# A minibinder for a Paenibacillus pini hydrolase

The starting design, a 67-residue minibinder, laid three β-strands against a largely helical face of a hydrolase from Paenibacillus pini.

Target sequence, possibly a single domain: METELIRTKVDVIFKEMLQAATPRPGVEQYLKSATAMNLKIGLASSSFYEWIEPYLIKFDLRHYFDAICTADVVSEVKPNPELYLLCAEKLGVDPADAIAFEDSINGSKAAFAAGMPCVIVPNEMTKHYTFLEYSLMIPSMTDMALADVITSISR

Starting binder sequence: MEVYLYRDTDDYYHLFAHKDVEGIDLYLIARFNKKTKELTVLKRSTNYSDVVGYDGFDGKPEKYKRV

Predicted structure:
């Protein structure tokens, strides 16, 4: 079927593009801050592991994550809460004691359904969407330090 | 990954594709030749504004056929 062939060819192109991409501004600072605060760090991704691992290794980010949960290990991806619930389980934390960072409607729905406070950091495509299920929205991880985000949500 | 066909001619599909990998957005405008089965990249970017309006893509993928 031409549909599957098209998707396969697009996949190859996207993998090439990802090799040239860079992390969103402020991501590594947030990871360093969380580590310095002795917080456990998880990655809950609707992508397959094969998409995530090369990126994390290239930018030397893999070592920050105590748990990585990807589409490979769940029945349903976001907006289903399964990824977040599995990630919280692997981290050994109650979802209510964790904070999710999301840029999408489906992601915010998944976090809220898991009982996890959610901070929205929109991207160019989602910045004009109406988000309904979140605890805080910030324009960028460079606009607010992680410690201040945690203080804002804990109050 | 999402793929939308925004134009369907006798010889070609014209498509917009998007994938979000942990906050990195990947956007593609491409043309698929129905006879040769070859995909030609017309535009690729990590910025949505770079693909809106390219090759006639209007930036409203939800109204098009999803593949």
């Amino acid at each position: 079927m031409e549909t599957e062939l098209i998707r396969t060819k697009v996949d190859v192109i996207f993998k090439e593009m990802l090799q040239a991409a860079t992390p969103r501004p402020g991501v590594e600072q947030y990871l360093k801050s969380a580590t310095a605060m002795n917080l456990k760090i998880g990655l809950a991704s609707s992508s397959f592991y094969e998409w995530i691992e090369p990126y994390l290794i290239k930018f030397d980010l893999r070592h920050y994550f105590d748990a990585i949960c990807t589409a490979d290990v769940v029945s349903e991806v976001k907006p289903n809460p399964e990824l977040y619930l599995l990630c919280a389980e692997k981290l050994g934390v109650d979802p209510a004691d964790a904070i999710a960072f999301e840029d999408s409607i489906n992601g915010s729905k998944a976090a809220f359904a898991a009982g996890m406070p959610c901070v929205i950091v929109p991207n160019e495509m989602t910045k004009h969407y109406t988000f309904l299920e979140y605890s805080l929205m910030i324009p960028s991880m460079t606009d607010m330090a992680l410690a201040d985000v945690i203080t804002s949500i804990s109050r | 990954m999402e793929v939308y066909l925004y134009r369907d001619t006798d010889d070609y599909y014209h498509l917009f594709a998007h994938k979000d990998v942990e906050g990195i957005d990947l956007y593609l405008i491409a043309r698929f030749n129905k006879k040769t089965k070859e995909l030609t990249v017309l535009k690729r970017s990590t910025n949505y504004s770079d693909v809106v309006g390219y090759d006639g893509f209007d930036g409203k993928p939800e109204k098009y056929k999803r593949v």

Binder Leu26, Leu28, Phe32 and Leu39 covered the target's first helix, while binder Glu22 reached from a loop toward target Leu43 and Ile52. All structures and binding verdicts here are predictions from modelled interfaces, not measurements. Each design was made from, and compared with, the best so far, called the reference.

## The helix face and its edges

The first design combined L39M and V67N, leaving predicted affinity essentially unchanged. Binder Leu39, on strand 4, had rested against target Lys9, Val10 and Ile13; methionine traded Ile13 for Ile6. At the binder's C-terminus, Asn67 still touched target Thr3 but lost valine's backbone hydrogen bond to Arg7. The starting design remained the reference.

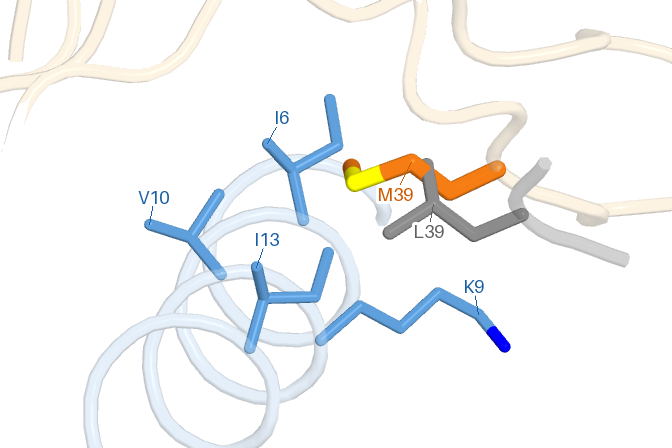
L39M beside target Ile6, Lys9, Val10 and Ile13, with the old side chain gray, the new one orange and target residues blue. Each close-up shows one of several predicted models, with close polar atoms joined by dashes; the discussion ignores those that don't recur across predictions.

Checked in silico, I24E with V67D looked like a step down. Binder Ile24, on strand 3, had nestled against target Leu18, Ala21 and Tyr55. The new design could not be placed reliably, so its contacts were unknown. A carboxylate plausibly suited that nonpolar patch poorly, although either swap could have been responsible.

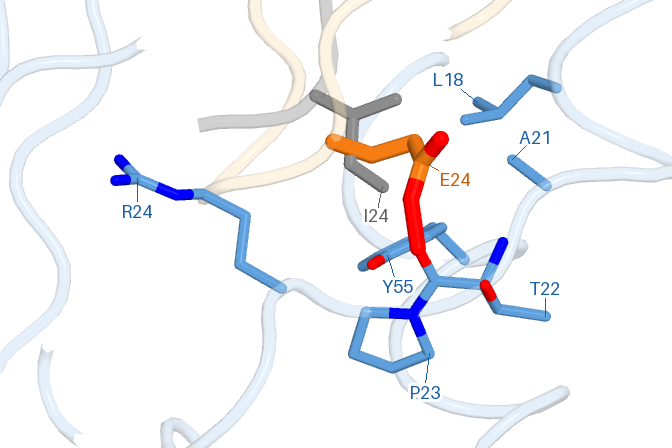
I24E with target Leu18, Ala21 and Tyr55.

Relative to the reference, Y13L was predicted to bind about as well. Binder Tyr13, on strand 2, had hydrogen-bonded to target Glu2 and leaned on Ile6, whereas leucine only grazed them. Binder Val67 picked up contact with Ile6, perhaps compensating. The swap was not kept.

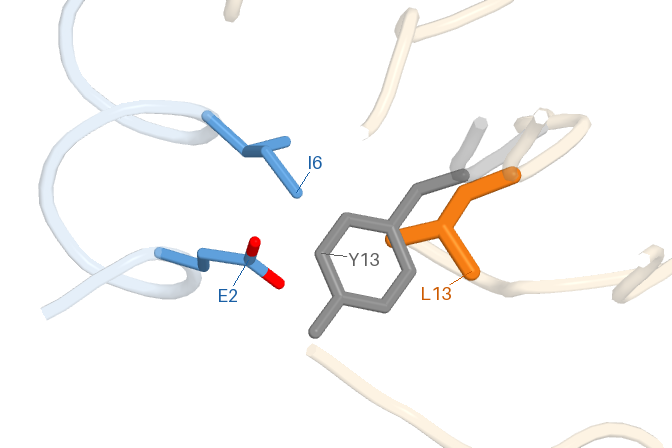
Y13L with target Glu2 and Ile6.

The swap I24V also left predicted affinity much as it was, and was set aside. One carbon shorter than isoleucine, valine gave up target Ala21 but held Leu18 and Tyr55. A smaller branched hydrophobe apparently sufficed.

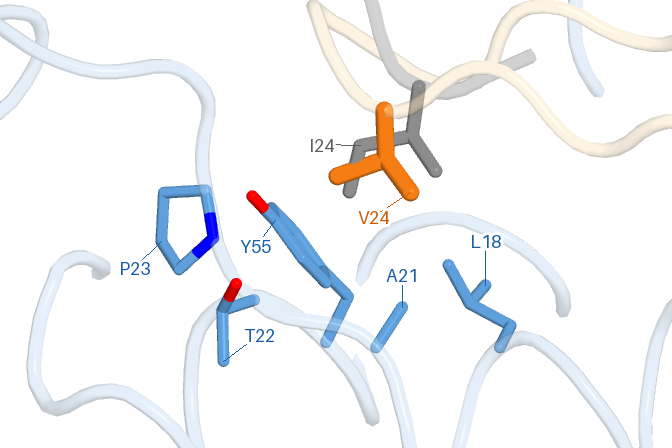
I24V with target Leu18, Ala21 and Tyr55.

On computation, H18Y, K19L and R44Y together looked like a downgrade. On binder strand 2, His18 had contacted target Met125, and Lys19 had lain against Phe14 and Trp51. Binder Arg44, on strand 4, had formed a salt bridge with target Glu16 and touched Met17. Tyrosine could not supply that charge, but with three swaps and no dependable model, the cause stayed open.

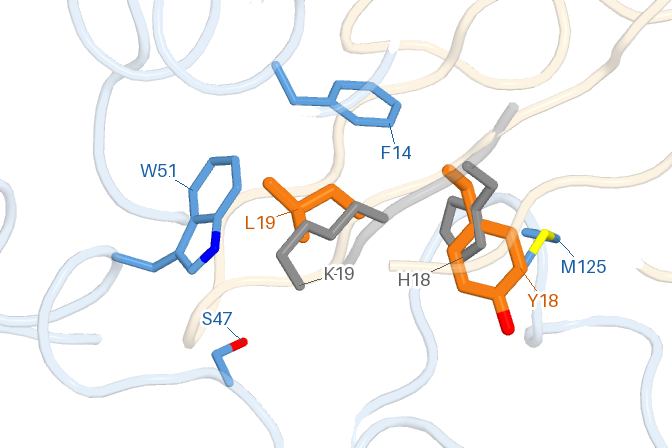
K19L and H18Y with target Phe14, Trp51 and Met125.

Compared with the reference, a design carrying K34L, R44V and S45E was expected to bind less well. Binder Lys34, in a loop, and Ser45, on strand 4, had only brushed target Glu2 and Met17, respectively. No reliable arrangement emerged. Replacing the binder's arginine and adding a glutamate beside it may have made this edge a poor match for the target's acidic Glu16.

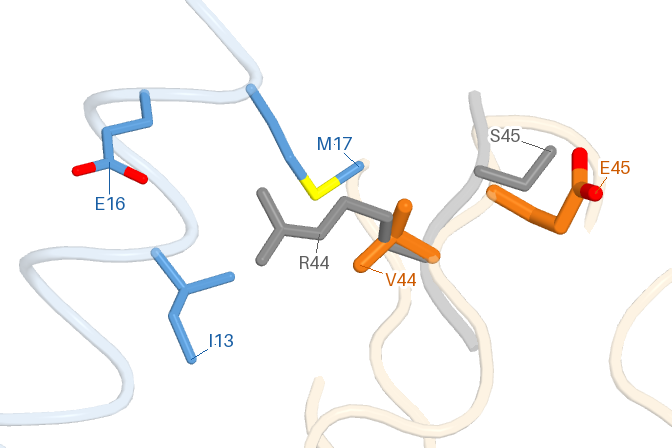
R44V and S45E with target Ile13, Glu16 and Met17.

The swap L39V had little effect on predicted affinity and was not retained. Valine kept target Lys9 and Ile13 but no longer reached Val10. Small gains appeared elsewhere, including binder Lys65 and Val67 against target Met1.

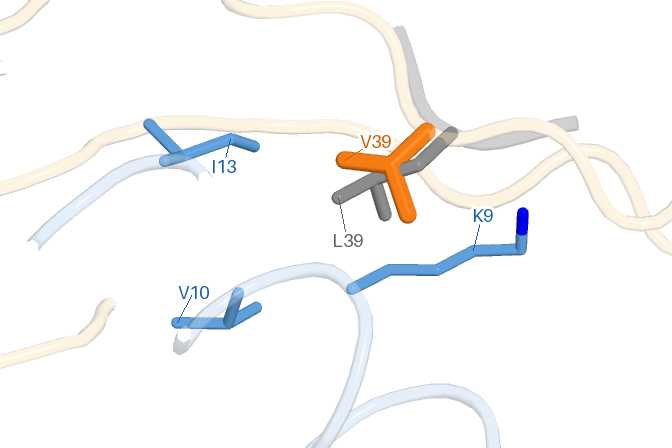
L39V with target Lys9, Val10 and Ile13.

Modelled alone, L39M looked like an even trade. The flexible methionine kept target Lys9, Val10 and Ile13 and added Ile6, yet the broader contact brought no clear benefit. Binder position 39 seemed to accept nonpolar side chains of several shapes, and leucine stayed.

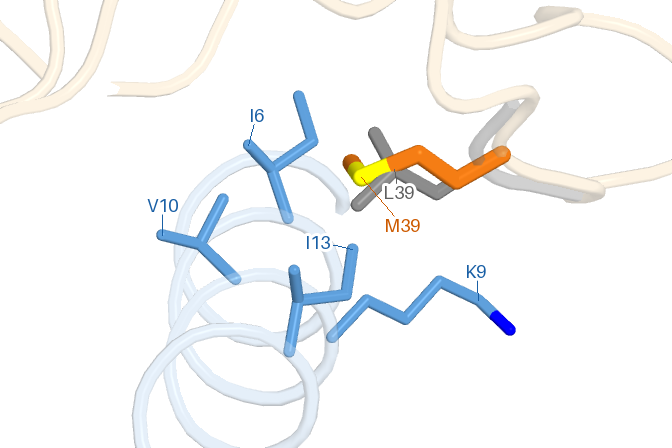
L39M with target Ile6, Lys9, Val10 and Ile13.

## The Leu43 pocket and the central strands

Against the reference, E22K was predicted to bind far worse. Binder Glu22 had lain against target Leu43, Ser45 and Ile52, hydrogen-bonding to the serine. The lysine design had no trustworthy placement. One possible reason was that this largely hydrophobic pocket could accommodate a carboxylate paired with serine, but offered no suitable partner for a positive charge.

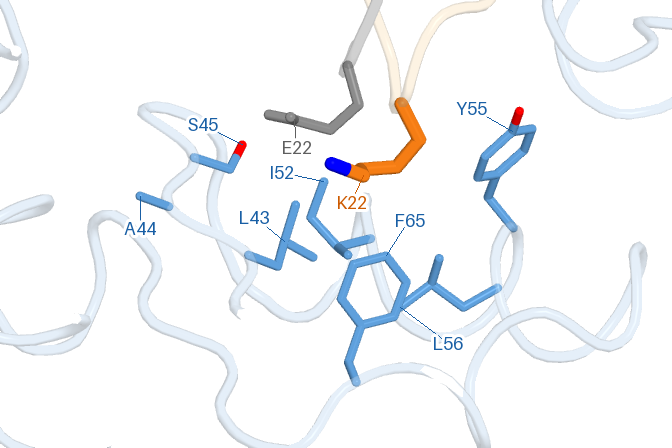
E22K with target Leu43, Ser45 and Ile52.

The swap L26Y weakened predicted affinity. Binder Leu26, on strand 3, had fitted among target Phe14, Met17 and Leu18. The complex could not be modelled with confidence, but a rigid ring tipped with a hydroxyl may have been too bulky or polar for that site.

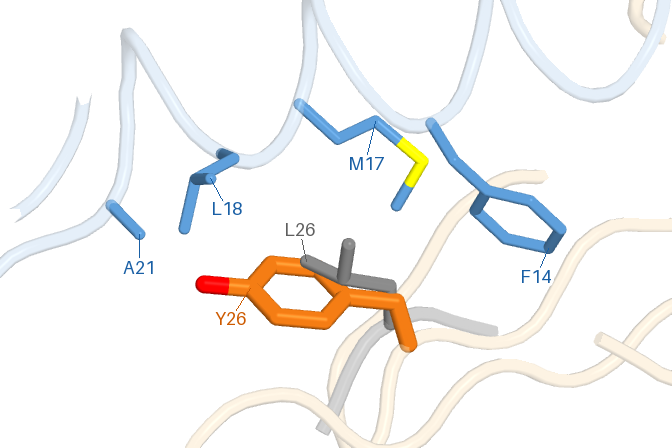
L26Y with target Phe14, Met17 and Leu18.

In silico, M1E with E22M looked like an upgrade, and the pair became the reference. Binder Met22 gave up the hydrogen bond to target Ser45, kept Leu43 and Ile52, and added Tyr55 and Leu56, a lining suited to a flexible nonpolar chain. At the binder's N-terminus, Glu1 kept target Phe14 but lost methionine's contacts with Arg7 and Val10, and sat near the like-charged Asp11. The pocket seemed the likelier source of the gain, though this design could not separate the swaps.

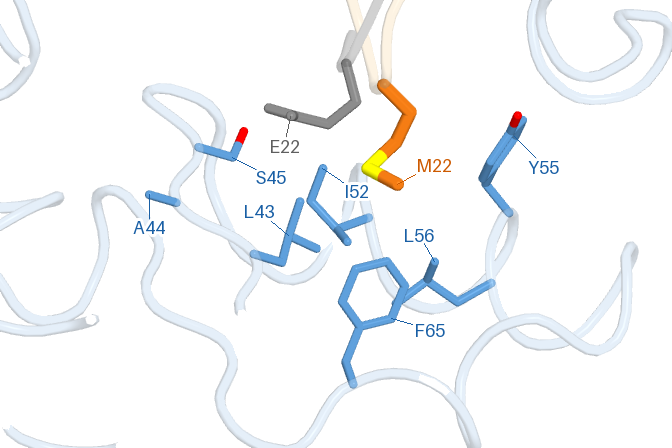
E22M with target Leu43, Ile52, Tyr55 and Leu56.

## The Asn123 loop and the flanking contacts

Relative to the new reference, H18Y, D25E and V67I together were predicted to bind about the same. Binder Tyr18 kept target Met125 and added a hydrogen bond to Asn123. On binder strand 3, Glu25 escaped aspartate's proximity to target Asp103 and exchanged a hydrogen bond to Asn123 for one to the Glu124 backbone. Binder Ile67 lost target Thr3, and binder Lys65 lost target Met1. Gains and losses may have cancelled, and the reference stood.

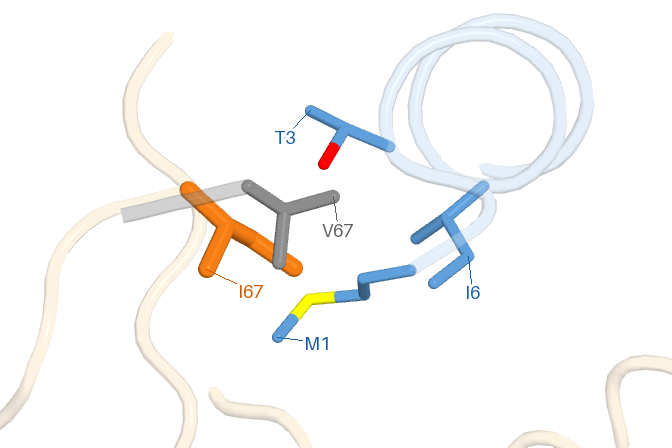
V67I with target Met1, Thr3 and Ile6.

Combining I24V, D25E and Y27F improved predicted affinity, and all three were carried forward. The longer binder Glu25 again reached the target's Glu124 backbone and avoided Asp103, while binder Asp20 gained a hydrogen bond to target Asn123. Binder Val24 held target Leu18, Pro23 and Tyr55 but released Thr22. On the same strand, Phe27 covered target Met125 as tyrosine had. Relief of charge repulsion may have helped, but no single swap could be credited.

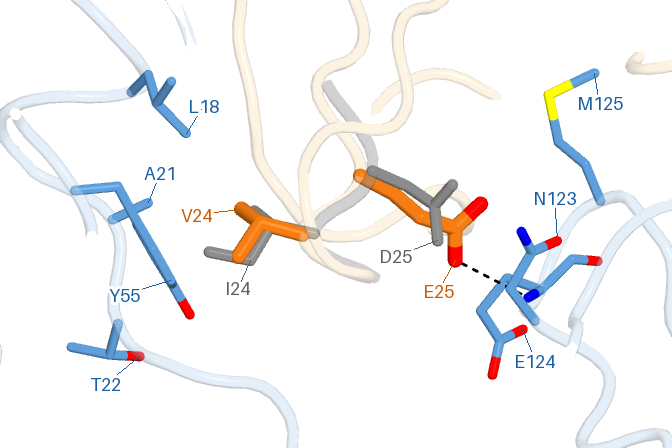
I24V and D25E with target Leu18, Tyr55, Asn123 and Glu124.

When modelled, Y13I with R44I looked like a severe downgrade. Binder Ile44 still touched target Met17 but could not form the salt bridge with Glu16. Binder Tyr13 had by now settled against target Met1, whereas isoleucine merely skimmed Glu2 and Ile6. Other contacts along the helix also disappeared, including binder Leu39 with target Val10, so the loss may have extended beyond one ion pair.

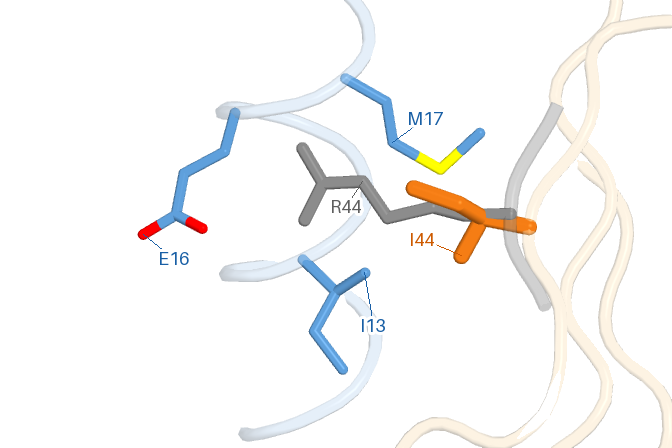
R44I with target Ile13, Glu16 and Met17.

Set against the reference, L26Y with K37R was expected to bind more weakly. Binder Arg37, on strand 4, preserved lysine's salt bridge with target Glu2 and its contact with Leu5. Binder Tyr26 met the same target residues as leucine, but nearby Val24 lost target Leu18 and Tyr55. The ring may have displaced its neighbour, consistent with the earlier result for L26Y alone.

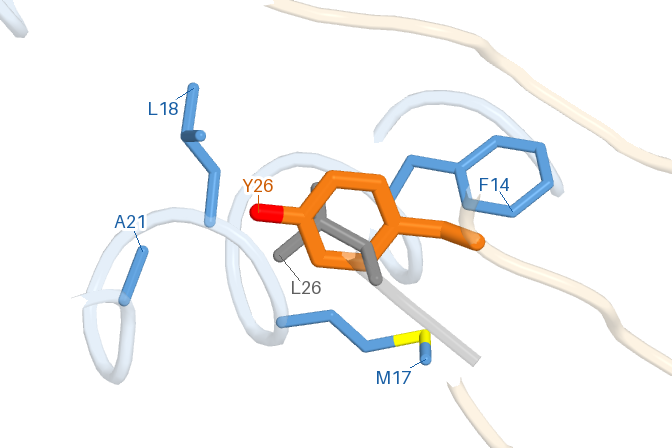
L26Y with target Phe14, Met17 and Leu18.

By itself, R44Y lowered predicted affinity. Tyrosine maintained contact with target Met17, and the only evident loss was the salt bridge to Glu16. This isolated swap suggested that arginine's charge mattered, in agreement with every earlier design that had replaced it.

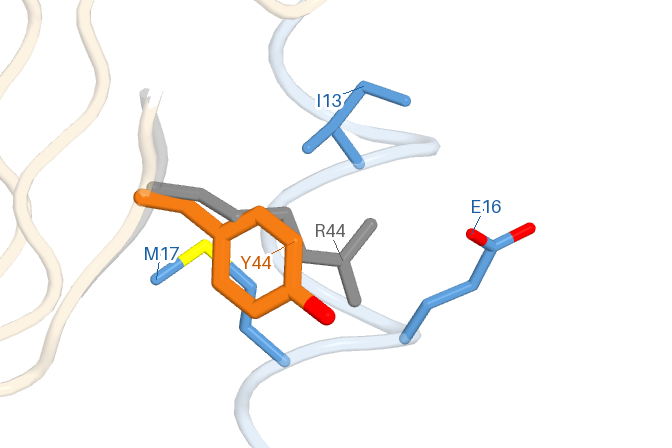
R44Y with target Ile13, Glu16 and Met17.

Evaluated alone in silico, H18Y looked like an improvement and joined the reference. Tyrosine retained histidine's contact with target Met125, and its longer reach allowed a hydrogen bond to Asn123. Binder Glu25 also gained a hydrogen bond to the target's Met125 backbone. Earlier designs containing H18Y had shown no predicted gain, so accompanying swaps may have masked the benefit, or it may have depended on the updated strand 3.

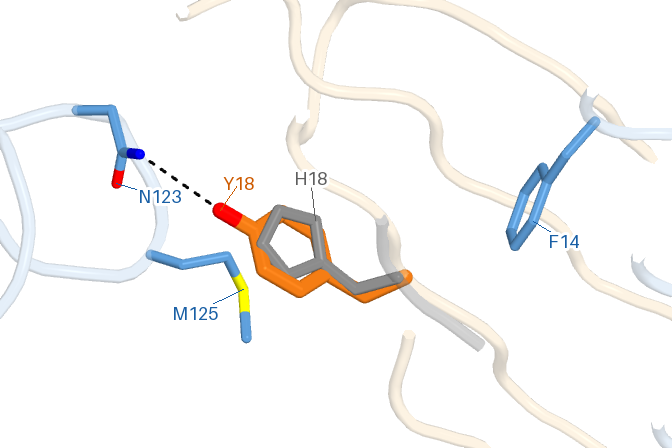
H18Y with target Phe14, Asn123 and Met125.

## The binder's N-terminus and the aromatics at Met125

Relative to that reference, E1M was predicted to bind better, and it was adopted. Restoring the binder's methionine removed a negative charge near target Asp11 and recovered the backbone hydrogen bond to Arg7, along with packing against Arg7, Val10 and Phe14. This reversal suggested that E22M had earlier brought its gain despite M1E.

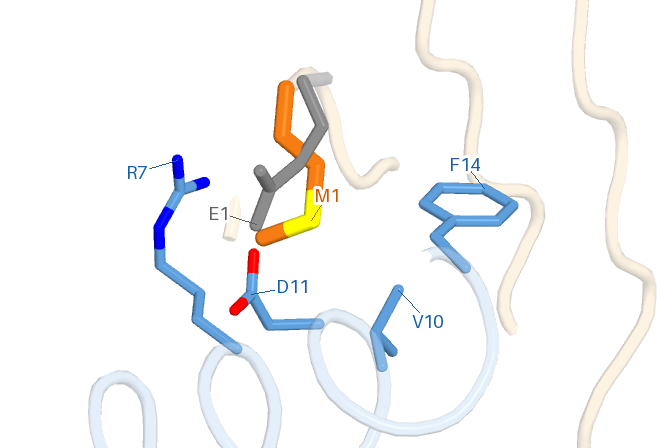
E1M with target Arg7, Val10, Asp11 and Phe14.

Together, F27V and Y48N sharply reduced predicted affinity and were discarded. Binder Phe27 had covered target Met125, and Tyr48, in a binder loop, had lain against Glu124 and Met125. Valine made only glancing contact with target Phe14 and Met17, while asparagine found no lasting partner. The salt bridge from binder Arg44 to target Glu16 also vanished. Removing both rings probably left the target's methionine poorly covered, though their separate contributions were unresolved.

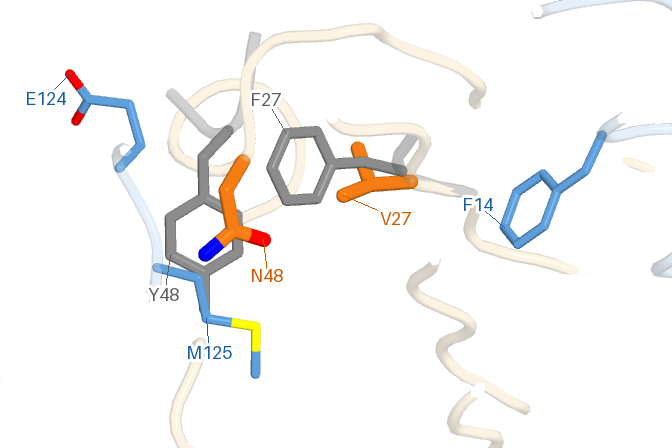
F27V and Y48N with target Phe14, Glu124 and Met125.

## What the predictions favor

The best design overall was the reference established by E1M. It differed from the start by H18Y, E22M, I24V, D25E and Y27F, had a confidently modelled interface, and was predicted to bind far better.

Final binder sequence: MEVYLYRDTDDYYHLFAYKDVMGVELFLIARFNKKTKELTVLKRSTNYSDVVGYDGFDGKPEKYKRV

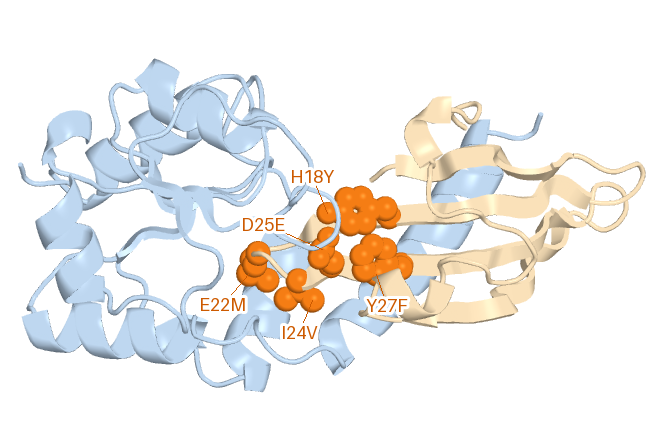
The final complex, with the target pale blue, the binder pale orange and side chains that differ from the start as orange spheres.

Along the target's first helix, the predictions favored a nonpolar surface bordered by complementary charges. Binder Met1 and Leu26 supplied packing around target Val10, Phe14, Met17 and Leu18, supported by Leu28, which was never varied. Binder Arg44 paired with target Glu16, and Lys37 with Glu2. Binder position 39 tolerated leucine, valine or methionine, and position 24 either isoleucine or valine.

The target's pocket of Leu43, Ile52, Tyr55 and Leu56 appeared to prefer a flexible hydrophobe, methionine, at binder position 22. Its Asn123–Met125 loop was best served by aromatic rings and hydrogen-bonding groups with sufficient reach: binder Tyr18, Glu25, Phe27 and Tyr48.

The clearest features to avoid, according to the predictions, were lysine at binder position 22, tyrosine at 26, glutamate at 1, an uncharged replacement for Arg44, and the joint loss of the rings at 27 and 48.